Designing a minibinder against a MORN repeat variant

How can a small helical protein grip a surface that is both oily and charged? This site, on a MORN repeat variant from Dyadobacter, mixes aromatic and aliphatic side chains with acids and bases across strands and loops. A binder has to cover the nonpolar patches while finding partners for the charges around them. Nothing here has been tested at the bench: the structures and all changes in binding are computed.

Target sequence: MKRYHLVFIFLLSLAENAFGQSAALFFQSADIGNARTDSSIRDVWPQKFGKYMRIKYTNGDKTKILKDSVWGFRSRKGRLYRMYKGEPYQFVVKDGYIKYYYDTFALTEPTIIPVTEARYSATLDSPIVFSKKKARRK

Starting binder, 77 residues in three helices: NERLIREIRRLMRELREYYDAIVRYLRRRGLGGSIQAFDDYYGGYNPRDLDEADLRDIIRKARRDLARYKRILRALQ

Every edit is to the binder. Each design is built on and compared with the template, the best design up to that point.

1. What comes of Leu31Met/Gln36His/Tyr42Arg? Leu31 grazes the target's Pro110, Gln36 hydrogen-bonds to its Asp43 and lies against Trp45, and Tyr42 rests on its Lys48 and Phe49. Prediction: A large loss, and the template stays. The binder cannot be placed reliably, so its new contacts are unknown. Trading an aromatic ring for a positive charge beside the target's Lys48 is a plausible cause, though any of the edits could contribute.

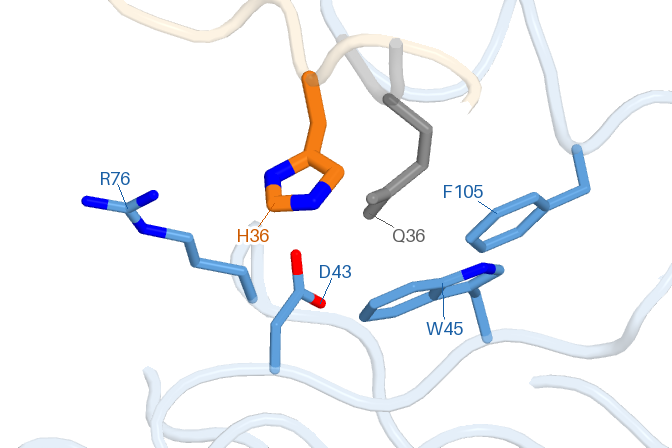
Gln36His laid onto the earlier pose near the target's Asp43, Trp45 and Phe105, with the old side chain gray, the new one orange and target residues blue. Throughout, dashed lines are the polar contacts of just the one model drawn; the text follows the consensus of the predictions, so the two can differ.

2. How does Tyr19Asp/Val23Thr/Asp65Glu fare? In helix 1, Tyr19 covers the target's Leu107, while Val23 has no lasting contact. Asp65, in helix 3, pairs with the target's Lys48 but sits near its acidic Asp103. Prediction: This is a far poorer predicted binder, and it is dropped. No dependable binding arrangement emerges. A carboxylate is a poor cover for leucine, which makes Tyr19Asp the leading suspect without proving it.

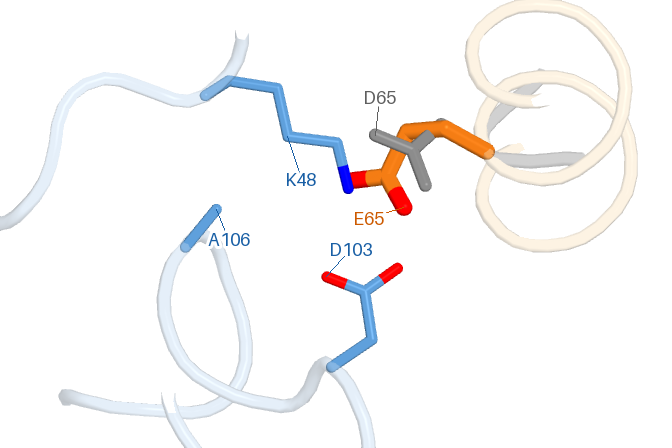
Asp65Glu laid onto the earlier pose, with the target's Lys48, Asp103 and Ala106.

3. What does Asp40Arg do? Asp40, in helix 2, makes a salt bridge with the target's Lys62 and backbone hydrogen bonds to its Trp45 and Arg54. Prediction: Predicted binding is stronger, and this becomes the template. Arg40 pairs with the target's Asp43 and lies along Trp45, keeping the backbone bond there. The binder resettles, bringing Ser34 against the target's Thr108 and Gln36 against Phe105, with a backbone-to-backbone bond from Gln36 to Ala106. Arginine probably suits the spot because it can cover a ring and reach an acid at once.

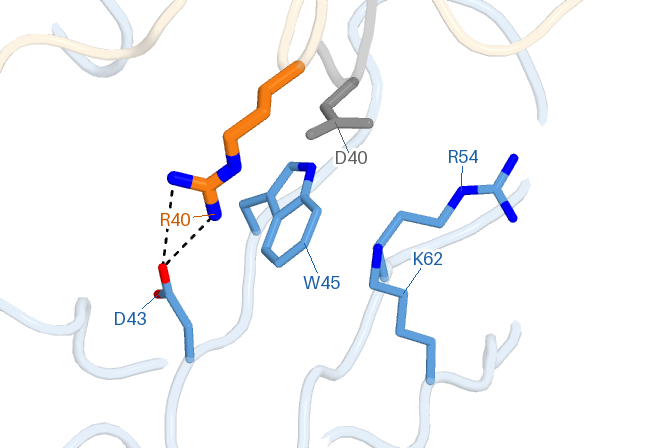
Asp40Arg among the target's Asp43, Trp45, Arg54 and Lys62.

4. What follows from Ser34Asp/Asp54Glu? Ser34, in the loop after helix 1, touches the target's Thr108 and makes a backbone hydrogen bond to it. Asp54 has no regular partner. Prediction: A predicted gain, and both edits enter the template. Asp34 stays bonded to Thr108, meets the target's Lys77 and forms a salt bridge with its Arg79, although the binder's Ile72 slips off Ile113. Glu54 shows no consistent contact here, so the acid beside the basic patch is the likelier source of the gain.

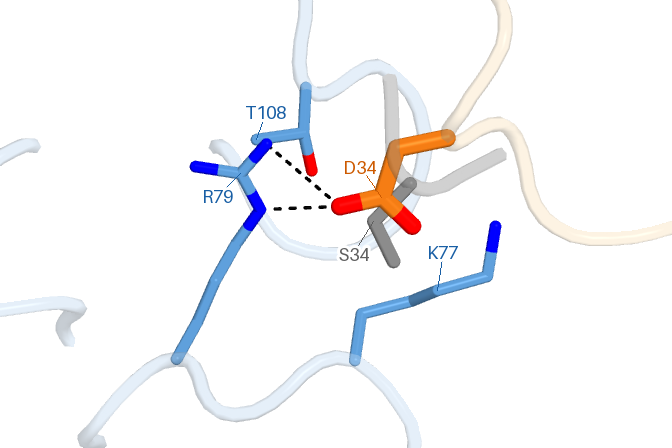
Ser34Asp with the target's Lys77, Arg79 and Thr108.

5. What is the effect of Ile35Val/Tyr42Phe/Ile58Val? Ile35 now leans on the target's Leu107, Tyr42 on its Lys48 and Phe49, and Ile58 on Phe49. Prediction: The result is a better predicted binder, and all three edits are carried forward. Both valines keep their contacts, and Phe42 also reaches the target's Ala106. The binder's Leu15 joins the cluster around Phe49 and its Tyr45 meets Gly50, while its Tyr41 leaves Gln47. Slightly smaller side chains may let the surfaces nest more closely, but the credit cannot be divided.

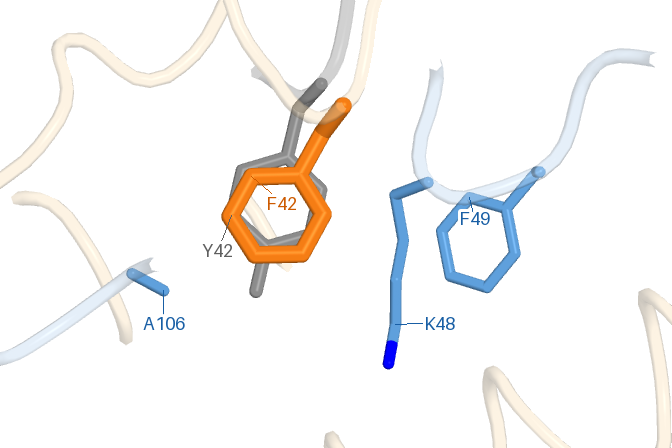
Tyr42Phe beside the target's Lys48, Phe49 and Ala106.

6. How does the binder take Ile22Thr? Ile22, in helix 1, sits against the target's Leu107. Prediction: Predicted binding is weaker, so Ile22 stays. Threonine still touches Leu107, but the neighboring loop changes partners: Gly33 and Asp34 bond to the target's Lys77 and Ser75, while the backbone bonds from Asp34 to Thr108 and from Gln36 to Ala106 disappear. A smaller, more polar side chain probably supports this nonpolar junction less well.

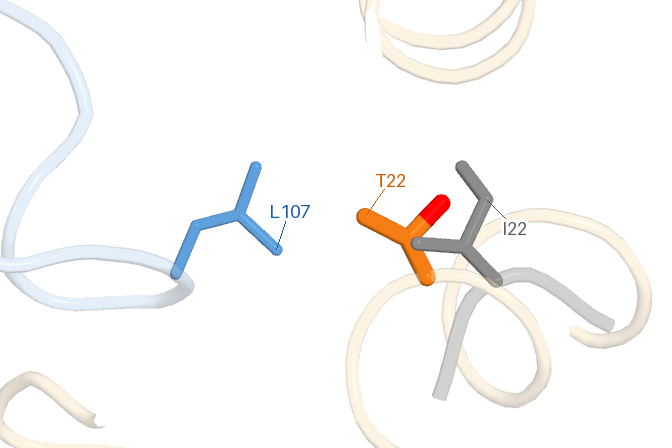
Ile22Thr next to the target's Leu107.

7. What happens with Glu54Arg/Ala62Leu? In the current template, Glu54 forms a salt bridge with the target's Lys51, and Ala62 touches its Phe49. Prediction: The pair is predicted to be harmless but brings no gain, and is not kept. Arg54 of the binder only brushes Lys51, while Leu62 maintains the Phe49 contact. The salt bridge seems dispensable, unless the larger leucine makes up for its loss.

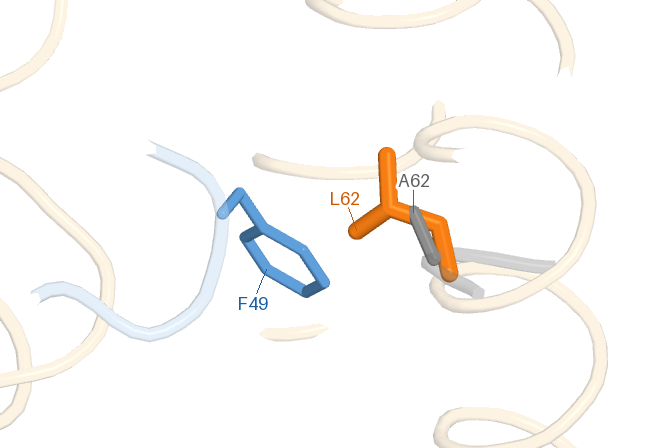
Ala62Leu next to the target's Phe49.

8. Does Leu15Phe change anything? Leu15, in helix 1, is among the side chains surrounding the target's Phe49. Prediction: Predicted binding is about the same, and the template keeps leucine. Phe15 makes the same contact and adds no other. This position appears to accept either kind of hydrophobic side chain, with no evident reward for pairing two rings.

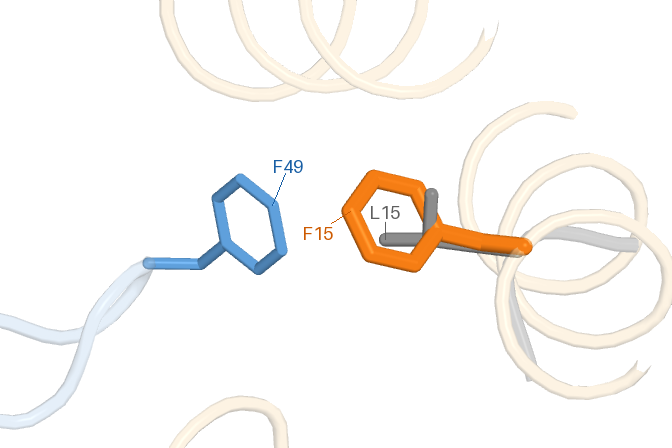
Leu15Phe next to the target's Phe49.

9. Where does Arg40Glu/Glu54Leu/Arg64Tyr lead? Arg40 engages the target's Asp43 and Trp45, and Glu54 its Lys51. Arg64 pairs with the target's Glu87 and hydrogen-bonds to Tyr102, though it lies near the positive Lys48. Prediction: To a large predicted loss, with nothing retained. Glu40 holds only the backbone bond to Trp45, and Leu54 finds no partner. Tyr64 touches Tyr102 and bonds to the target's Glu117. All three positions give up their salt bridges, and placing an acid near Asp43 may be especially costly.

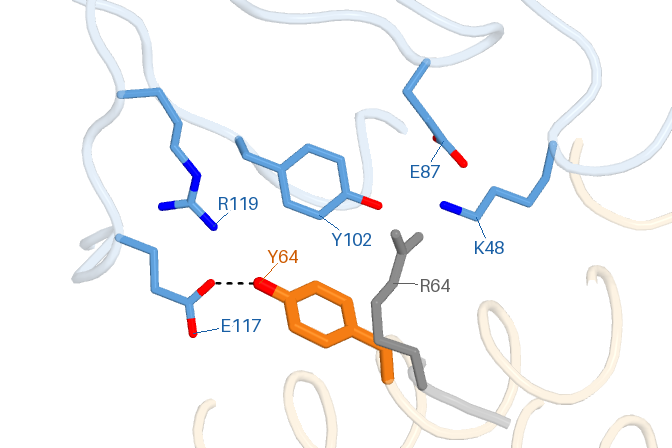
Arg64Tyr with the target's Lys48, Glu87, Tyr102 and Glu117.

10. What about Val35Ile/Gln36Asn/Gly44Met? Val35 touches the target's Leu107, and Gln36 lies against its Phe105 and Ala106, bonding backbone to backbone with the latter. Gly44, just past helix 2, makes backbone hydrogen bonds to the target's Gln47 and Arg54. Prediction: Predicted binding is much weaker, and the template stands. The binder moves, and none of the edited residues stays in contact. Since isoleucine served at position 35 earlier, the shortened Gln36 or a side chain crowding the glycine's place is the likelier trouble.

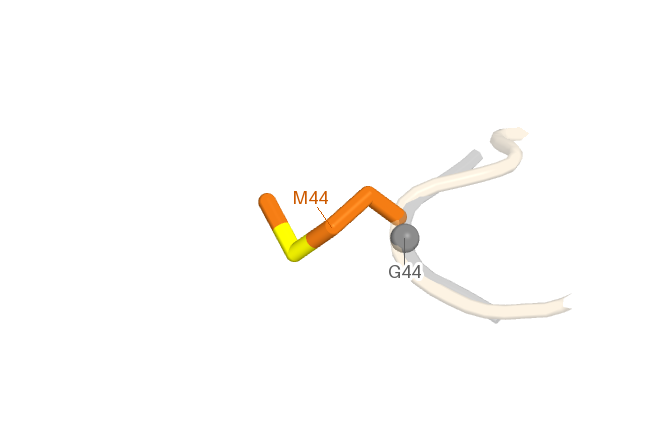
Gly44Met, with the old binder laid onto the new pose and no target residue near enough to be drawn.

11. What does Tyr69Phe bring? Tyr69, in helix 3, rests on the target's Leu107, and the edit removes only its hydroxyl. Prediction: A large predicted loss, so tyrosine stays. Phe69 still touches Leu107 and adds the target's Thr104, but the binder's Val35 leaves Leu107, its Tyr45 leaves Gly50, and Gln36 loses its backbone bond to Ala106. The hydroxyl has no identified bond to the target, so the contacts do not readily explain so large an effect.

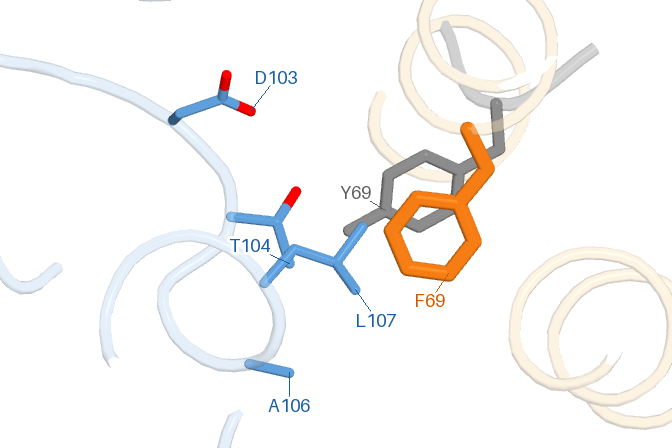
Tyr69Phe with the target's Asp103, Thr104, Ala106 and Leu107.

12. How does Phe42Ile/Arg68Glu turn out? Phe42 spans the target's Lys48, Phe49 and Ala106. Arg68 lies against the target's Tyr102 and forms a salt bridge with its Asp103. Prediction: The pair is predicted to be very harmful and is discarded. The binder's position becomes too uncertain to assign contacts. Isoleucine may not fill the ring's space, and glutamate would probably repel Asp103; either could be enough.

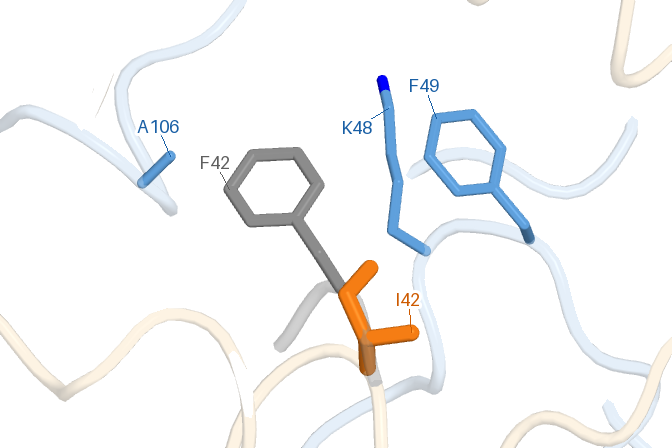
Phe42Ile laid onto the earlier pose, with the target's Lys48, Phe49 and Ala106.

13. What results from Leu76Asn? Leu76, near the end of helix 3, touches the target's Ile112. Prediction: Essentially no predicted change, and the edit is not adopted. Asn76 still meets Ile112, and the binder's Arg68 picks up a salt bridge with the target's Glu117. This contact probably lies at the rim, where a polar side chain can stay partly in water.

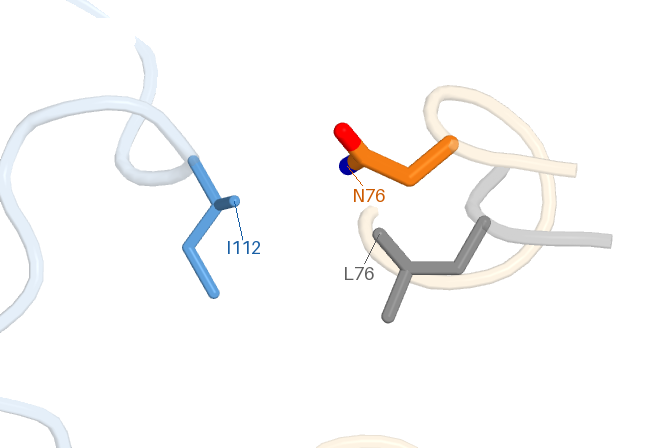
Leu76Asn next to the target's Ile112.

14. What do Gly32Asp/Tyr41Lys/Glu54Val do together? Gly32 makes a backbone hydrogen bond to the target's Glu109, and Glu54 pairs with its Lys51. Tyr41 nestles among the target's Pro46, Lys48, Pro88, Phe105 and Ala106, bonding backbone to backbone with Lys48. Prediction: They give a much poorer predicted binder, which is set aside. Lys41 keeps none of those contacts and pairs with the target's Asp103 instead, while Asp32 and Val54 go unpartnered. The binder reorients, with helix 1 meeting Phe105. Losing the well-enclosed ring probably matters most, though that edit is not tested alone.

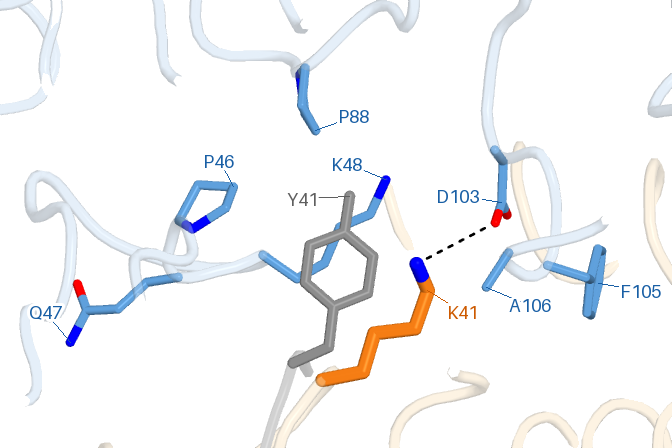
Tyr41Lys among the target's Pro46, Lys48, Pro88, Asp103, Phe105 and Ala106.

15. What is the outcome of Arg40Asn/Phe42Tyr/Asp51Ser? Arg40 holds the target's Asp43 and Trp45, Phe42 touches its Lys48, Phe49 and Ala106, and Asp51 makes no persistent contact. Prediction: Predicted binding is far weaker, and the template is unchanged. Asn40 stays on Trp45 without the salt bridge, Tyr42 misses Ala106, and Ser51 remains free. The binder's Gln36 returns to its starting partners, Asp43 and Trp45. The design seems to undo parts of the gains from designs 3 and 5.

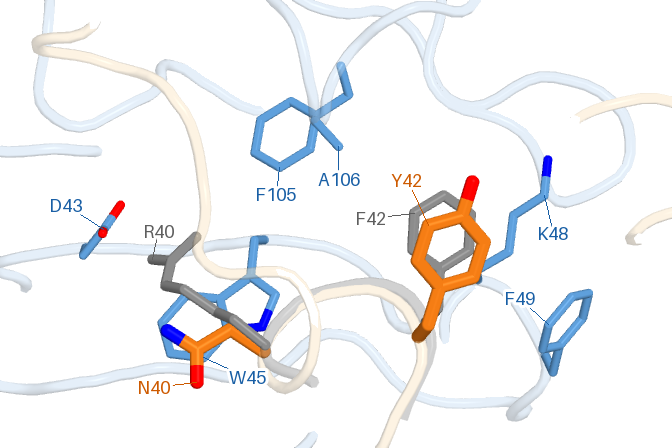
Arg40Asn and Phe42Tyr with the target's Asp43, Trp45, Lys48, Phe49 and Ala106.

16. How does Arg40Met/Lys61Arg/Tyr69Phe compare? Arg40 contacts the target's Asp43 and Trp45, and Tyr69 its Leu107. Lys61 lies against the target's Phe49 and Glu87 and bonds to the backbone of Lys85. Prediction: A predicted loss, so none of the edits is kept. Met40 covers Trp45 but cannot pair with Asp43, and Phe69 hardly reaches Leu107. Arg61 forms a salt bridge with Glu87 and bonds to the target's Lys48 backbone, though it nears the positive Lys67. The loss is milder than with Tyr69Phe alone, so these new bonds may partly compensate.

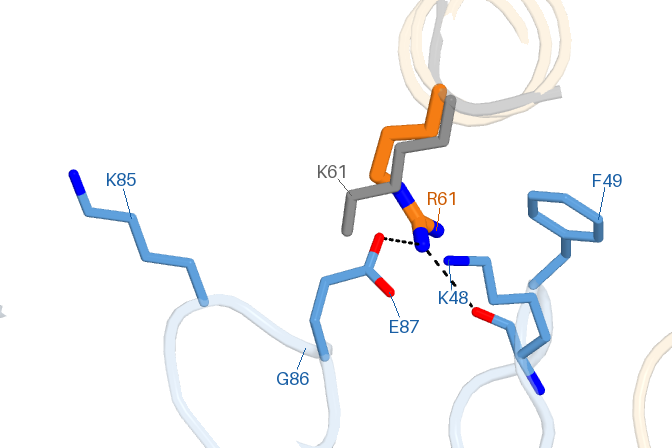
Lys61Arg with the target's Lys48, Phe49, Lys85 and Glu87.

17. What comes of Gly32Tyr/Arg40Ile/Ile72Phe? Gly32 bonds through its backbone to the target's Glu109, Arg40 engages its Asp43 and Trp45, and Ile72 touches its Ile113. Prediction: The combination is predicted to be very harmful, and the template remains. Tyr32 only skims the target's Pro110, Ile40 retains just the backbone bond to Trp45, and Phe72 turns to Leu107. The binder's Asp34 exchanges Arg79 for Arg76 and loses its bond to Thr108. A displaced loop and the missing Asp43 salt bridge probably share the blame.

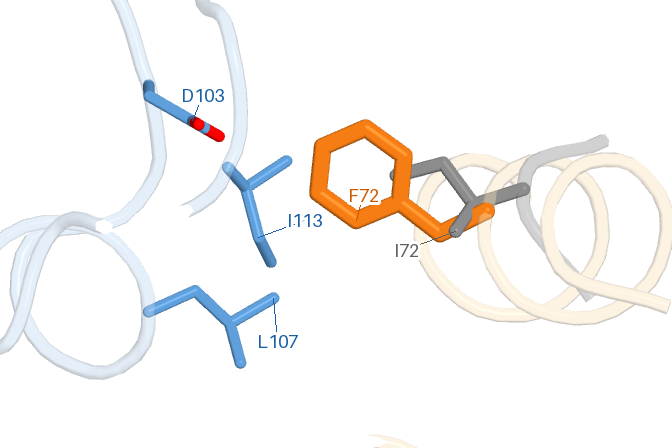
Ile72Phe with the target's Asp103, Leu107 and Ile113.

The best overall is design 5, which carries Ser34Asp/Ile35Val/Asp40Arg/Tyr42Phe/Asp54Glu/Ile58Val. It is a far better predicted binder than the start, and its interface is modelled with confidence.

Final sequence: NERLIREIRRLMRELREYYDAIVRYLRRRGLGGDVQAFDRYFGGYNPRDLDEAELRDVIRKARRDLARYKRILRALQ

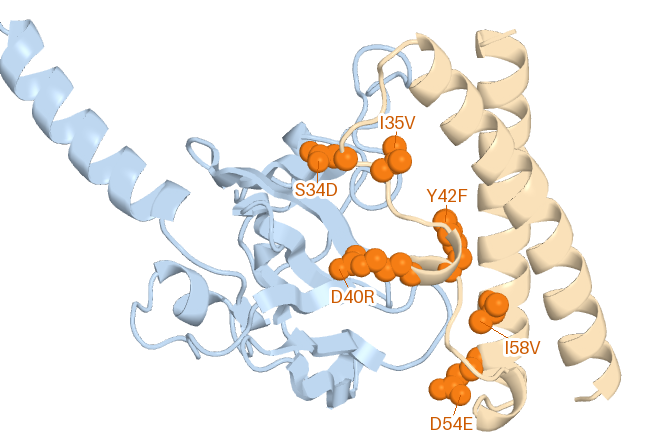
The whole final complex, with the target pale blue, the binder pale orange and the side chains that differ from the start as orange spheres.

What does this target want from a binder? The predictions favor nonpolar cover for two target residues. Phe49 is surrounded by the binder's Met12, Leu15, Phe42, Tyr45, Val58 and Ala62, and Leu107 by its Tyr19, Ile22, Val35 and Tyr69. Between these patches, they favor aromatic rings at binder positions 41 and 42. Single edits support isoleucine over threonine at 22 and tyrosine over phenylalanine at 69.

Around this core, the predictions favor matched charges. The clearest case is Arg40, facing the target's Asp43 and Trp45. Evidence from combined edits also supports Asp34 by the target's Lys77 and Arg79, Arg64 by Glu87 and Arg68 by Asp103. The binder's Gly32, Gln36 and Gly44 supply backbone bonds and seem best left alone, whereas positions 15 and 76, and probably 54 and 62, allow some freedom. The changes to avoid, on these predictions, are charges in place of the rings at 19, 41 and 42, acids at 40 and 68, and side chains added to the two contacting glycines.